# Fitting a helical minibinder to a VOC domain-containing protein

The surface that this binder covered on its target, a VOC domain-containing protein from Actinomycetota, consisted of β-strands bearing aromatic and aliphatic side chains, bordered by loops and a short helix. The binder was a helical minibinder of 92 residues. All structures and binding outcomes here were computed, and none was measured.

Target sequence: MELRYLYVGSPDVGRAVAAWLRVPGAKARWRFRHFGADVAAIDVGSAPVVLLADHRPPGSILPIYAVDDLDSSLETLEEAGWSRDVGPMGTPEGLACVVRHDDGGTIALLKVERPNAMDSAYADGANAHAVRLAAAP

Starting binder: SKEKAEKMLKDFIKFTAENLGIDEEEAKEIIKEVLSSDESLEEIQKRLYKLFSKKIKKNSKDEEEEEEKLEKLERILDNDFKFLLLPIVFAN

Computed backbone of the complex, before any changes:
Amino acid sequence: MELRYLYVGSPDVGRAVAAWLRVPGAKARWRFRHFGADVAAIDVGSAPVVLLADHRPPGSILPIYAVDDLDSSLETLEEAGWSRDVGPMGTPEGLACVVRHDDGGTIALLKVERPNAMDSAYADGANAHAVRLAAAP
Amino acid sequence: SKEKAEKMLKDFIKFTAENLGIDEEEAKEIIKEVLSSDESLEEIQKRLYKLFSKKIKKNSKDEEEEEEKLEKLERILDNDFKFLLLPIVFAN
Repeated sequence: MELRYLYVGSPDVGRAVAAWLRVPGAKARWRFRHFGADVAAIDVGSAPVVLLADHRPPGSILPIYAVDDLDSSLETLEEAGWSRDVGPMGTPEGLACVVRHDDGGTIALLKVERPNAMDSAYADGANAHAVRLAAAP
Repeated sequence: SKEKAEKMLKDFIKFTAENLGIDEEEAKEIIKEVLSSDESLEEIQKRLYKLFSKKIKKNSKDEEEEEEKLEKLERILDNDFKFLLLPIVFAN
């Protein structure tokens, strides 16, 4: 499994994006605002990509691991004492499942079937929910 | 938070029902049933299209109204539903 995303609780996504863009090398990849949910992706030059989201507790961090096989990865983690919290459930990139362990915390597993789904949606000029980058970049 | 995820889903259900001319409770049952599955996004979208198309056909007065609402359904699935799943899964 490979760390793909850190899903960071950010009550004001716009301010969080602005703070990140002052970091040399950081680039905003996409941002969507949809039905009261605001989420942006920040590429820092290497994995993981940082997701800034207003629908998680402020300052919380959910690690999201890409896996080759979701069923076998879930079986392995469950044998190690982890339990399913949310899912499996579809996302634009593939099936995801949130798992937790009393001593290990909470993580998510993602079977990446469509790695470019979010980038492609953002590039689609007809997508009304895409929040375009600031004029300066 | 779980409350924010529920509000997002509720707002989407209301939006979909209003755009398609479908009873809000019926739209709620369709969407919640499909979201409780472990199907892929493509399978979920196909199932939603099939289920909502049946309601649109039943509720439409003629073929012109039916086609207009089917076009709205396609846009809702492509532009609205597709991105709702990200925050629902990860809102907790």

Each variant was made from, and compared with, the best design so far, called the reference. Mutations were always in the binder.

## Glu39→Ile and Phe90→Val

Glu39, in a loop, only grazed target Gly90 and Leu95. Phe90, on helix 4, sat among target Tyr7, Leu62, Ile64, Ala96, Val98 and Ala108. The variant's predicted affinity was lower than that of the reference. It could not be placed reliably on the target, perhaps because valine is too small to fill the hydrophobic pocket that held the ring.

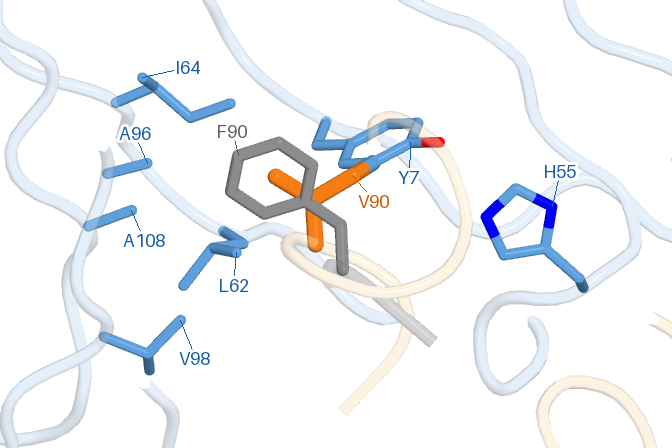
Phe90→Val, with the old side chain gray, the new one orange, and target residues including Tyr7, Leu62 and Ile64 blue. Dashes in these pictures mark polar contacts in a single prediction; some don't hold up in repeat predictions, and the text doesn't count them.

## Leu84→Thr and Val89→Ser

On helix 4, Leu84 brushed target His34 and Val89 rested against target Met89. These substitutions reduced the computed affinity. No dependable binding mode emerged. Both made the helix more polar, and a serine hydroxyl is probably a poor partner for methionine.

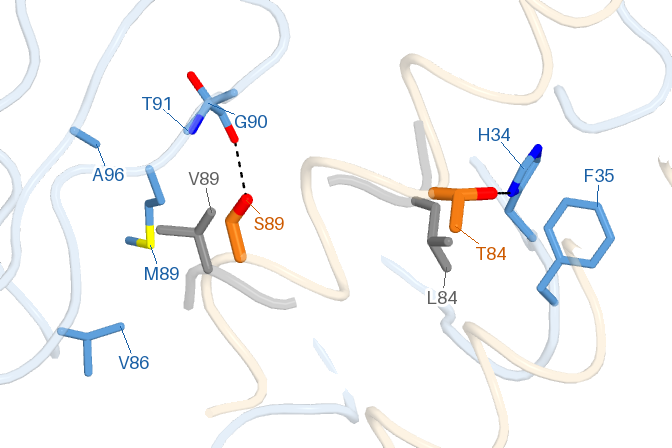
Val89→Ser and Leu84→Thr, with target His34, Phe35 and Met89.

## Leu86→Ile and Phe90→Leu

Leu86, also on helix 4, lay loosely near target Tyr7, Trp30, Val39, Pro92 and Met118, while Phe90 occupied its pocket. With these mutations, modelled binding weakened. The binder's position became uncertain. Leucine is hydrophobic but lacks a broad, flat ring, so shape may have mattered, although the isoleucine could also have been responsible.

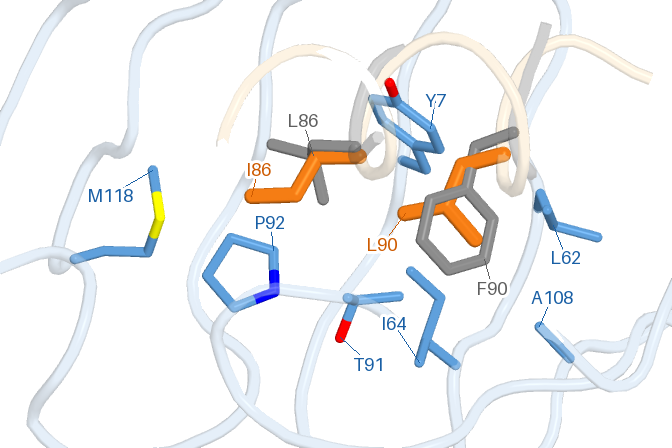
Phe90→Leu and Leu86→Ile, with target Tyr7, Ile64, Pro92 and Met118.

## Phe83→Asp and Phe90→Ala

Phe83, two turns before Phe90 and its pocket, touched target Pro92, Met118 and Ala121. Replacing both rings was a predicted setback for binding. There was no trustworthy complex to inspect, but alanine would presumably leave a cavity, and aspartate would bring a charge onto a nonpolar patch.

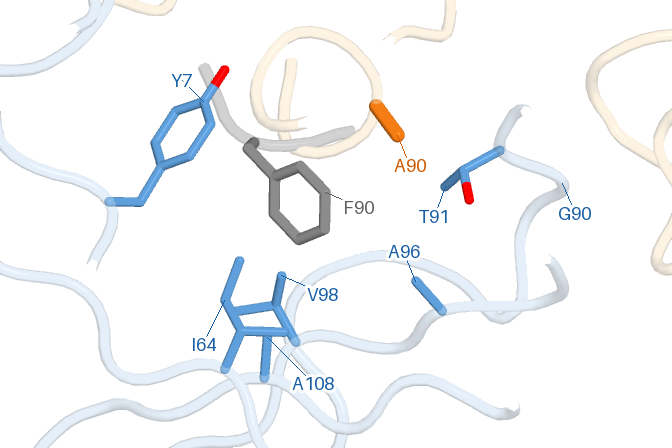
Phe90→Ala, laid onto the earlier design's pose, with target Tyr7, Ile64 and Val98.

## Phe15→Ser and Phe90→Leu

Phe15, on helix 1, leaned on target Phe35, and Phe90 lay in the pocket beside target Tyr7. Affinity was predicted to fall. The model again gave no clear placement. Every replacement of Phe90 had accompanied a loss, which suggested that the ring mattered, though it was never changed alone.

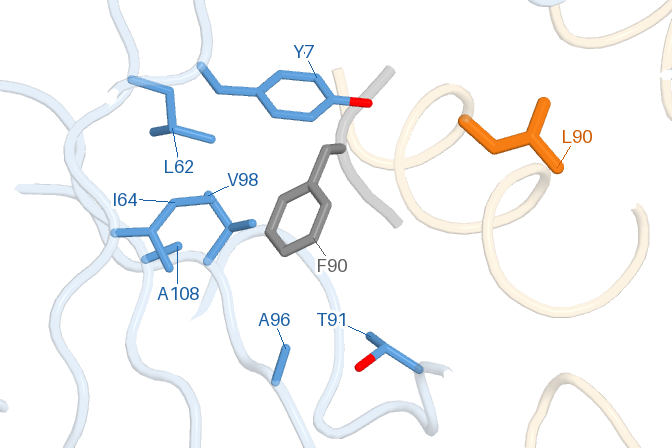
Phe90→Leu, superimposed on the earlier design's pose, with target Tyr7, Leu62 and Ile64.

## Pro87→Leu and Val89→Leu

Pro87, within helix 4, touched target Ala37 and His55, and Val89 touched target Met89. The substitutions greatly enhanced predicted affinity, and this variant became the reference.

Leu87 kept the proline's partners and added target Phe35, while Leu89 reached target Val86, Thr91 and Val98 as well as Met89. Binder Met8 also gained contact with target Phe35 and His55, although binder Lys4 lost its salt bridge to target Asp54. The longer side chains probably covered the hydrophobic surface more fully, and removing proline, which cannot donate a backbone hydrogen bond, may have steadied the helix. The two contributions could not be separated.

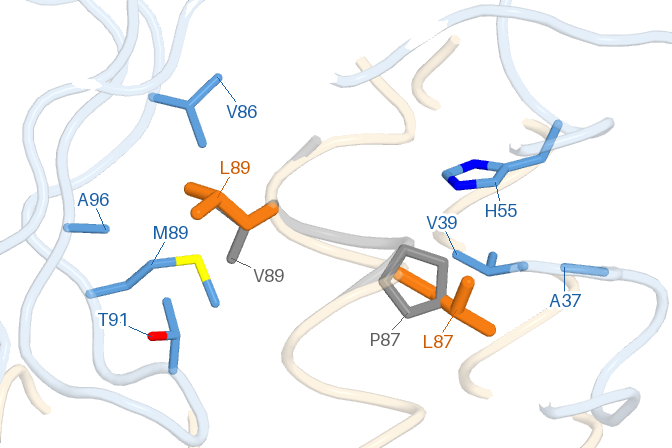
Val89→Leu and Pro87→Leu, with target Ala37, His55, Val86 and Met89.

## Phe83→His and Leu89→Ser

In the new reference, Phe83 nestled among target Phe32, His34, Phe35, Val39 and Met118, and Leu89 covered the patch around target Met89. With these mutations, computed binding weakened sharply. No reliable arrangement was found, plausibly because two hydrophobic contact points had turned polar at once.

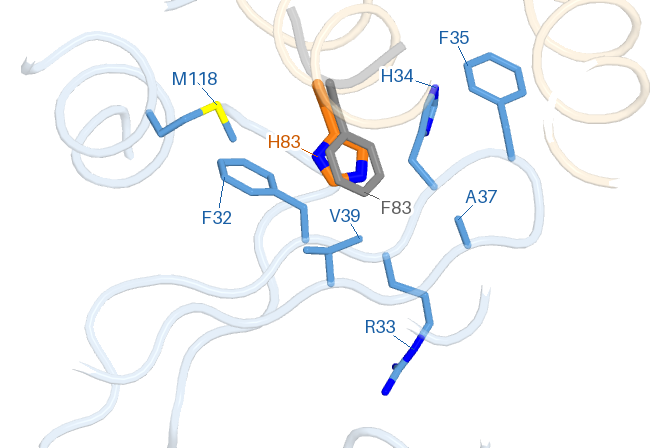
Phe83→His, with target Phe32, His34, Val39 and Met118.

## Phe83→Tyr and Leu85→Val

Phe83 occupied that same aromatic cluster, while Leu85 skimmed the target from Met89 to Pro92. The pair was a large setback for predicted binding. Tyr83 gained target Pro92 but lost Phe32 and Val39, and Val85 settled against target Met89. Binder Leu41 also left target Pro92 and Arg114. The added hydroxyl may have been hard to accommodate, or the β-branched valine may have disturbed the helix.

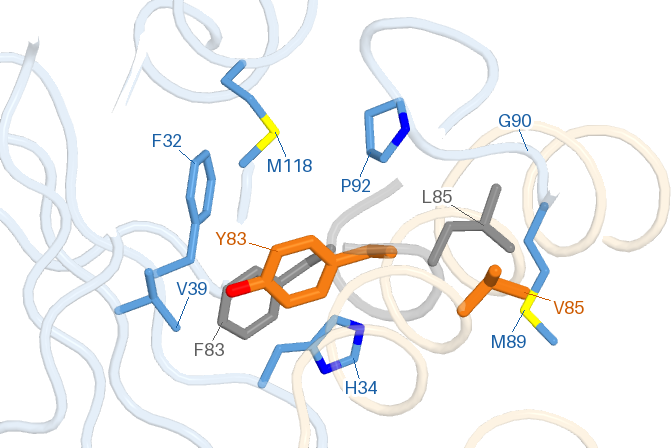
Phe83→Tyr and Leu85→Val, with target Phe32, His34, Met89 and Pro92.

## Asn79→Tyr and Leu86→Ile

Asn79, on helix 4, touched target Ala121 and Asn127 and hydrogen-bonded to Asp124, while Leu86 contacted target Trp30 and Pro92. The variant's modelled affinity was far below that of the reference. Tyr79 retained only target Ala121, and Ile86 exchanged target Trp30 for Thr91. Binder Asp80 also lost its hydrogen bond to target His129, so both polar contacts and packing may have suffered.

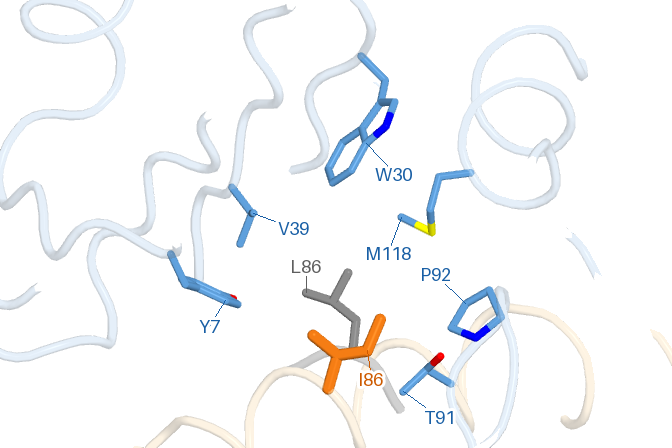
Leu86→Ile, with target Trp30, Thr91 and Pro92.

## Leu89→Met and Asn92→Asp

Leu89 lay on target Val86, Met89, Thr91 and Val98, and the C-terminal Asn92 touched target Val86. These substitutions enhanced the computed affinity, and both were carried forward.

The binder's Met89 traded target Val98 for Ala96 and Cys97, while binder Phe90 picked up target Val98. Asp92 moved over to target Arg56 and Pro57. A flexible, unbranched methionine may follow the strand surface more closely, and a carboxylate should suit the neighbourhood of an arginine. Either could account for the gain.

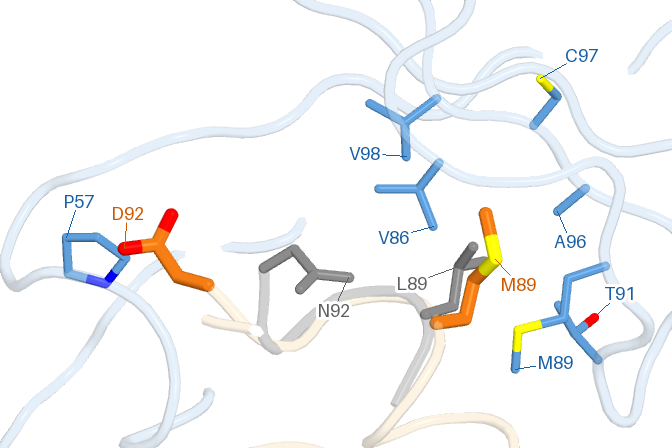
Leu89→Met and Asn92→Asp, with target Pro57, Met89, Ala96 and Cys97.

## Phe83→Gln and Met89→Val

Phe83 contacted target Phe32, His34, Val39 and Met118, and binder Met89 spanned the patch just described. With these mutations, predicted binding weakened greatly. Gln83 held only target Phe32, and Val89 only target Met89 and Thr91. Less hydrophobic burial at both sites was the likely cause.

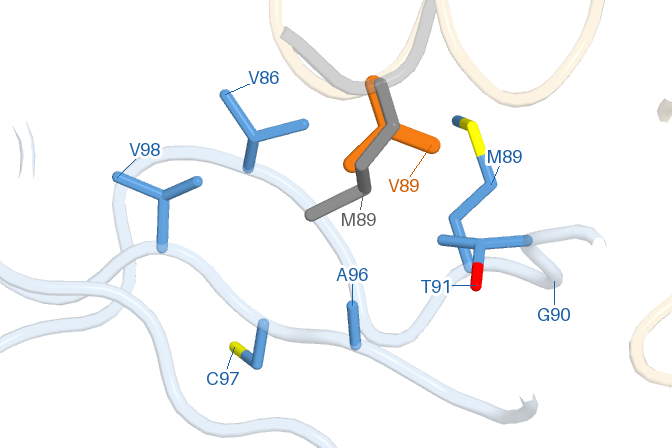
Met89→Val, with target Val86, Met89, Thr91 and Cys97.

## Asn79→His and Phe83→Met

Asn79 hydrogen-bonded to target Asp124, and Phe83 reached past target Phe32 to Val39. In the model, replacing them was a major setback for binding. His79 touched target Phe32 and Ala121 without making the hydrogen bond, and Met83 kept the ring's partners except target Val39. Hydrophobicity alone may not suffice at position 83, though the missing hydrogen bond offered another explanation.

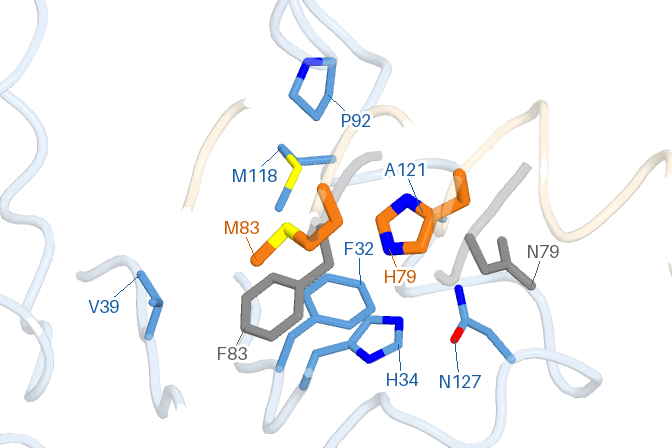
Phe83→Met and Asn79→His, with target Phe32, Val39, Met118 and Ala121.

## Phe15→His and Asn79→Tyr

Phe15 lay against target His34, Phe35 and His129, and Asn79 against target Ala121, Asp124 and Asn127. Predicted affinity was much lower than for the reference. His15 kept only target His34, and binder Leu41 slipped off target Pro92 and Arg114. This time Tyr79 preserved the asparagine's contacts, hydrogen bond included, so loss of that bond could not explain every setback involving position 79.

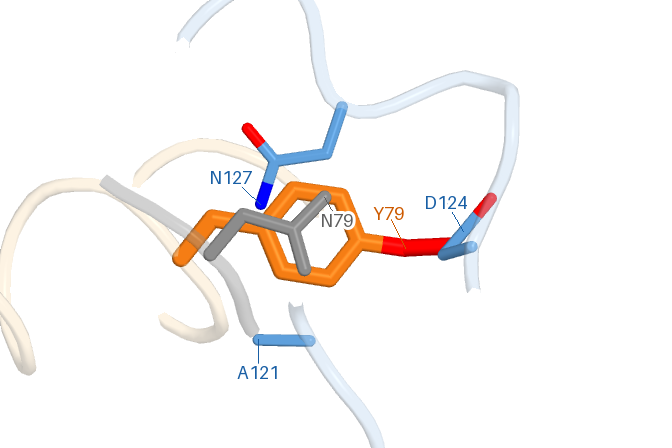
Asn79→Tyr, with target Ala121, Asp124 and Asn127.

## Phe15→Ser and Leu41→Thr

Phe15 covered target His34, Phe35 and His129, while Leu41, on helix 3, rested on target Pro92 and Arg114. The substitutions strongly reduced modelled affinity. Ser15 made no lasting contact, and Thr41 replaced the leucine's packing with a hydrogen bond to the backbone of target Thr91. That bond apparently did not repay what was lost on the two helices.

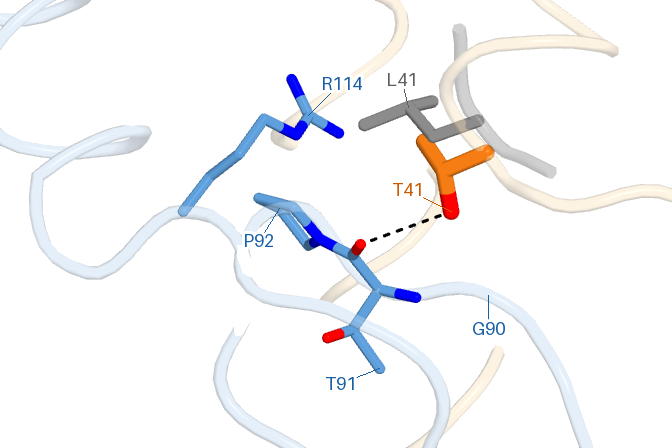
Leu41→Thr, with target Thr91, Pro92 and Arg114.

## Phe15→Tyr and Leu84→Phe

Phe15 and Leu84 both touched target Phe35, with Phe15 also meeting target His34 and His129. With these mutations, computed binding held about steady, and the reference was retained. Both new rings kept the same partners, suggesting that this edge had room for extra bulk but offered little reward for it.

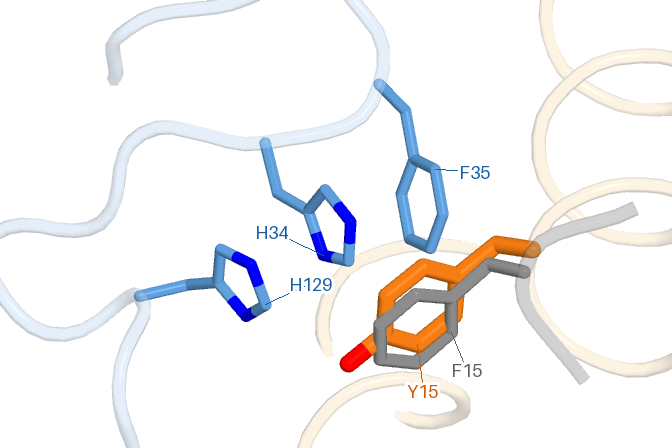
Phe15→Tyr, with target His34, Phe35 and His129.

## Arg75→Lys and Phe83→Tyr

Arg75, on helix 4, hardly reached target Asp124 and Ala126, while Phe83 sat in the cluster around target Phe32. The pair was a predicted setback for binding. Yet Lys75 formed a salt bridge with target Asp124, and Tyr83 kept the ring's packing and hydrogen-bonded to the backbone of target Phe32 and Ala37. These contacts did not explain the loss, though stripping water from a hydroxyl carries a cost.

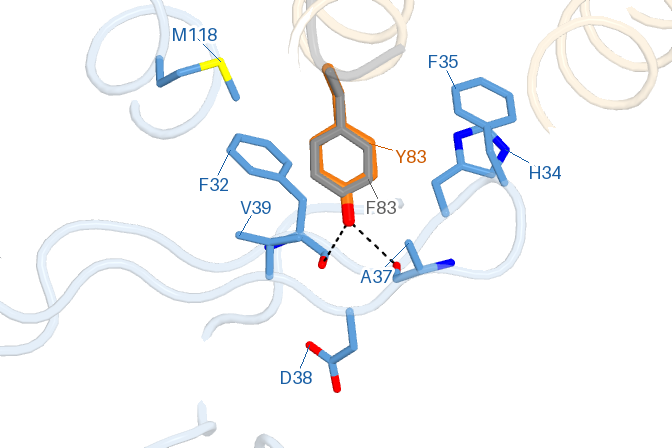
Phe83→Tyr, with target Phe32, His34, Ala37 and Val39.

## Leu41→Glu and Asp92→Ser

Leu41 contacted target Pro92 and Arg114, and Asp92 contacted target Arg56 and Pro57. The variant's expected affinity was lower than that of the reference. Glu41 touched target Gly90 instead, forming no salt bridge with Arg114, and Ser92 only brushed the aspartate's former partners. Both peripheral contacts seemed to have loosened.

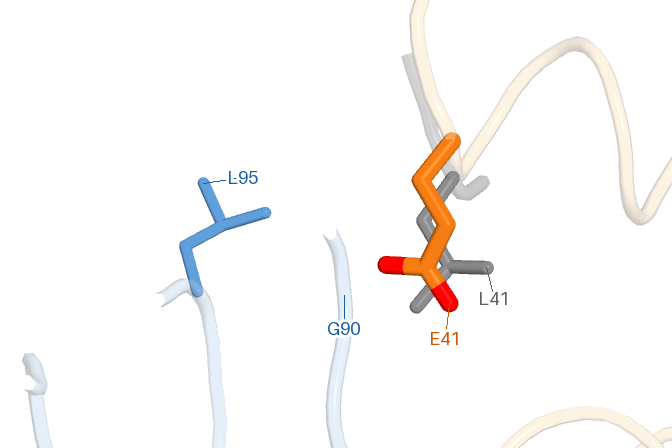
Leu41→Glu, with the old binder laid onto the new pose beside target Gly90 and Leu95.

## Phe15→Glu and Ile44→Gln

Phe15 lay on target His34, Phe35 and His129, whereas Ile44, on helix 3, had no persistent partner on the target. The substitutions enhanced predicted affinity, and the variant became the reference.

Glu15 hydrogen-bonded to target His34, while Gln44 still made no steady contact. Binder Lys82 gained hydrogen bonds to target Ser120 and the backbone of Ala117, although binder Asp80 lost its own to target His34. A well-placed polar group could apparently stand in for the ring at position 15, but an indirect effect of Gln44 could not be excluded.

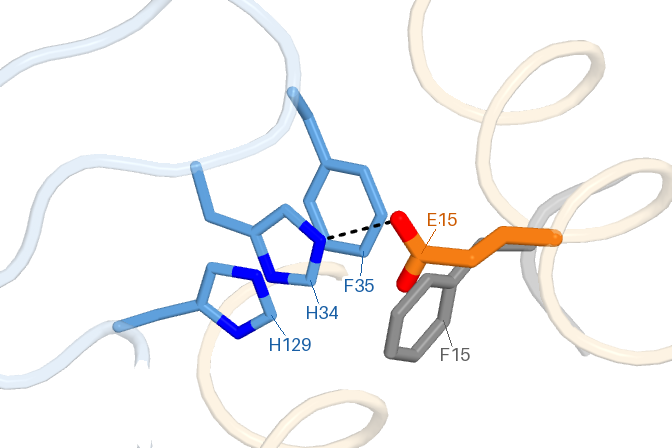
Phe15→Glu, with target His34, Phe35 and His129.

## The final design and what the target wants

That last variant was the best overall, with a confidently modelled interface and far better predicted binding than the start. It carried Phe15→Glu, Ile44→Gln, Pro87→Leu, Val89→Met (by way of leucine) and Asn92→Asp.

Final binder: SKEKAEKMLKDFIKETAENLGIDEEEAKEIIKEVLSSDESLEEQQKRLYKLFSKKIKKNSKDEEEEEEKLEKLERILDNDFKFLLLLIMFAD

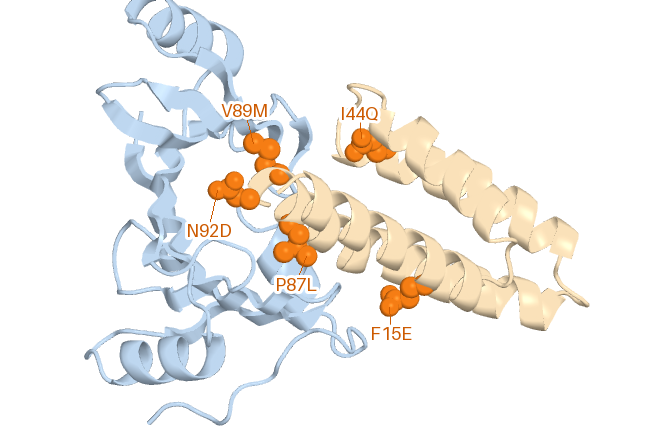
The final complex, with the target pale blue, the binder pale orange and side chains that differ from the start as orange spheres.

Because mutations came in pairs, preferences at single positions remain inferences. The predictions favored an interface carried by helix 4, with phenylalanine at binder position 83 against target Phe32, His34, Val39 and Met118, and another at 90 against target Tyr7, Leu62, Ile64 and Val98. Between them, they favored leucine at 87 and a long hydrophobic side chain, methionine or leucine, at 89.

Around this core, the preferred binder residues were leucine at 41 for target Pro92 and Arg114, asparagine at 79 for target Asp124, and aspartate at 92, which ended in a salt bridge with target Arg56. Position 15 accepted phenylalanine, tyrosine or a glutamate bonded to target His34. The predictions argued against replacing either core phenylalanine, even conservatively, against short or polar residues at 89, and against counting on new hydrogen bonds alone to improve the fit.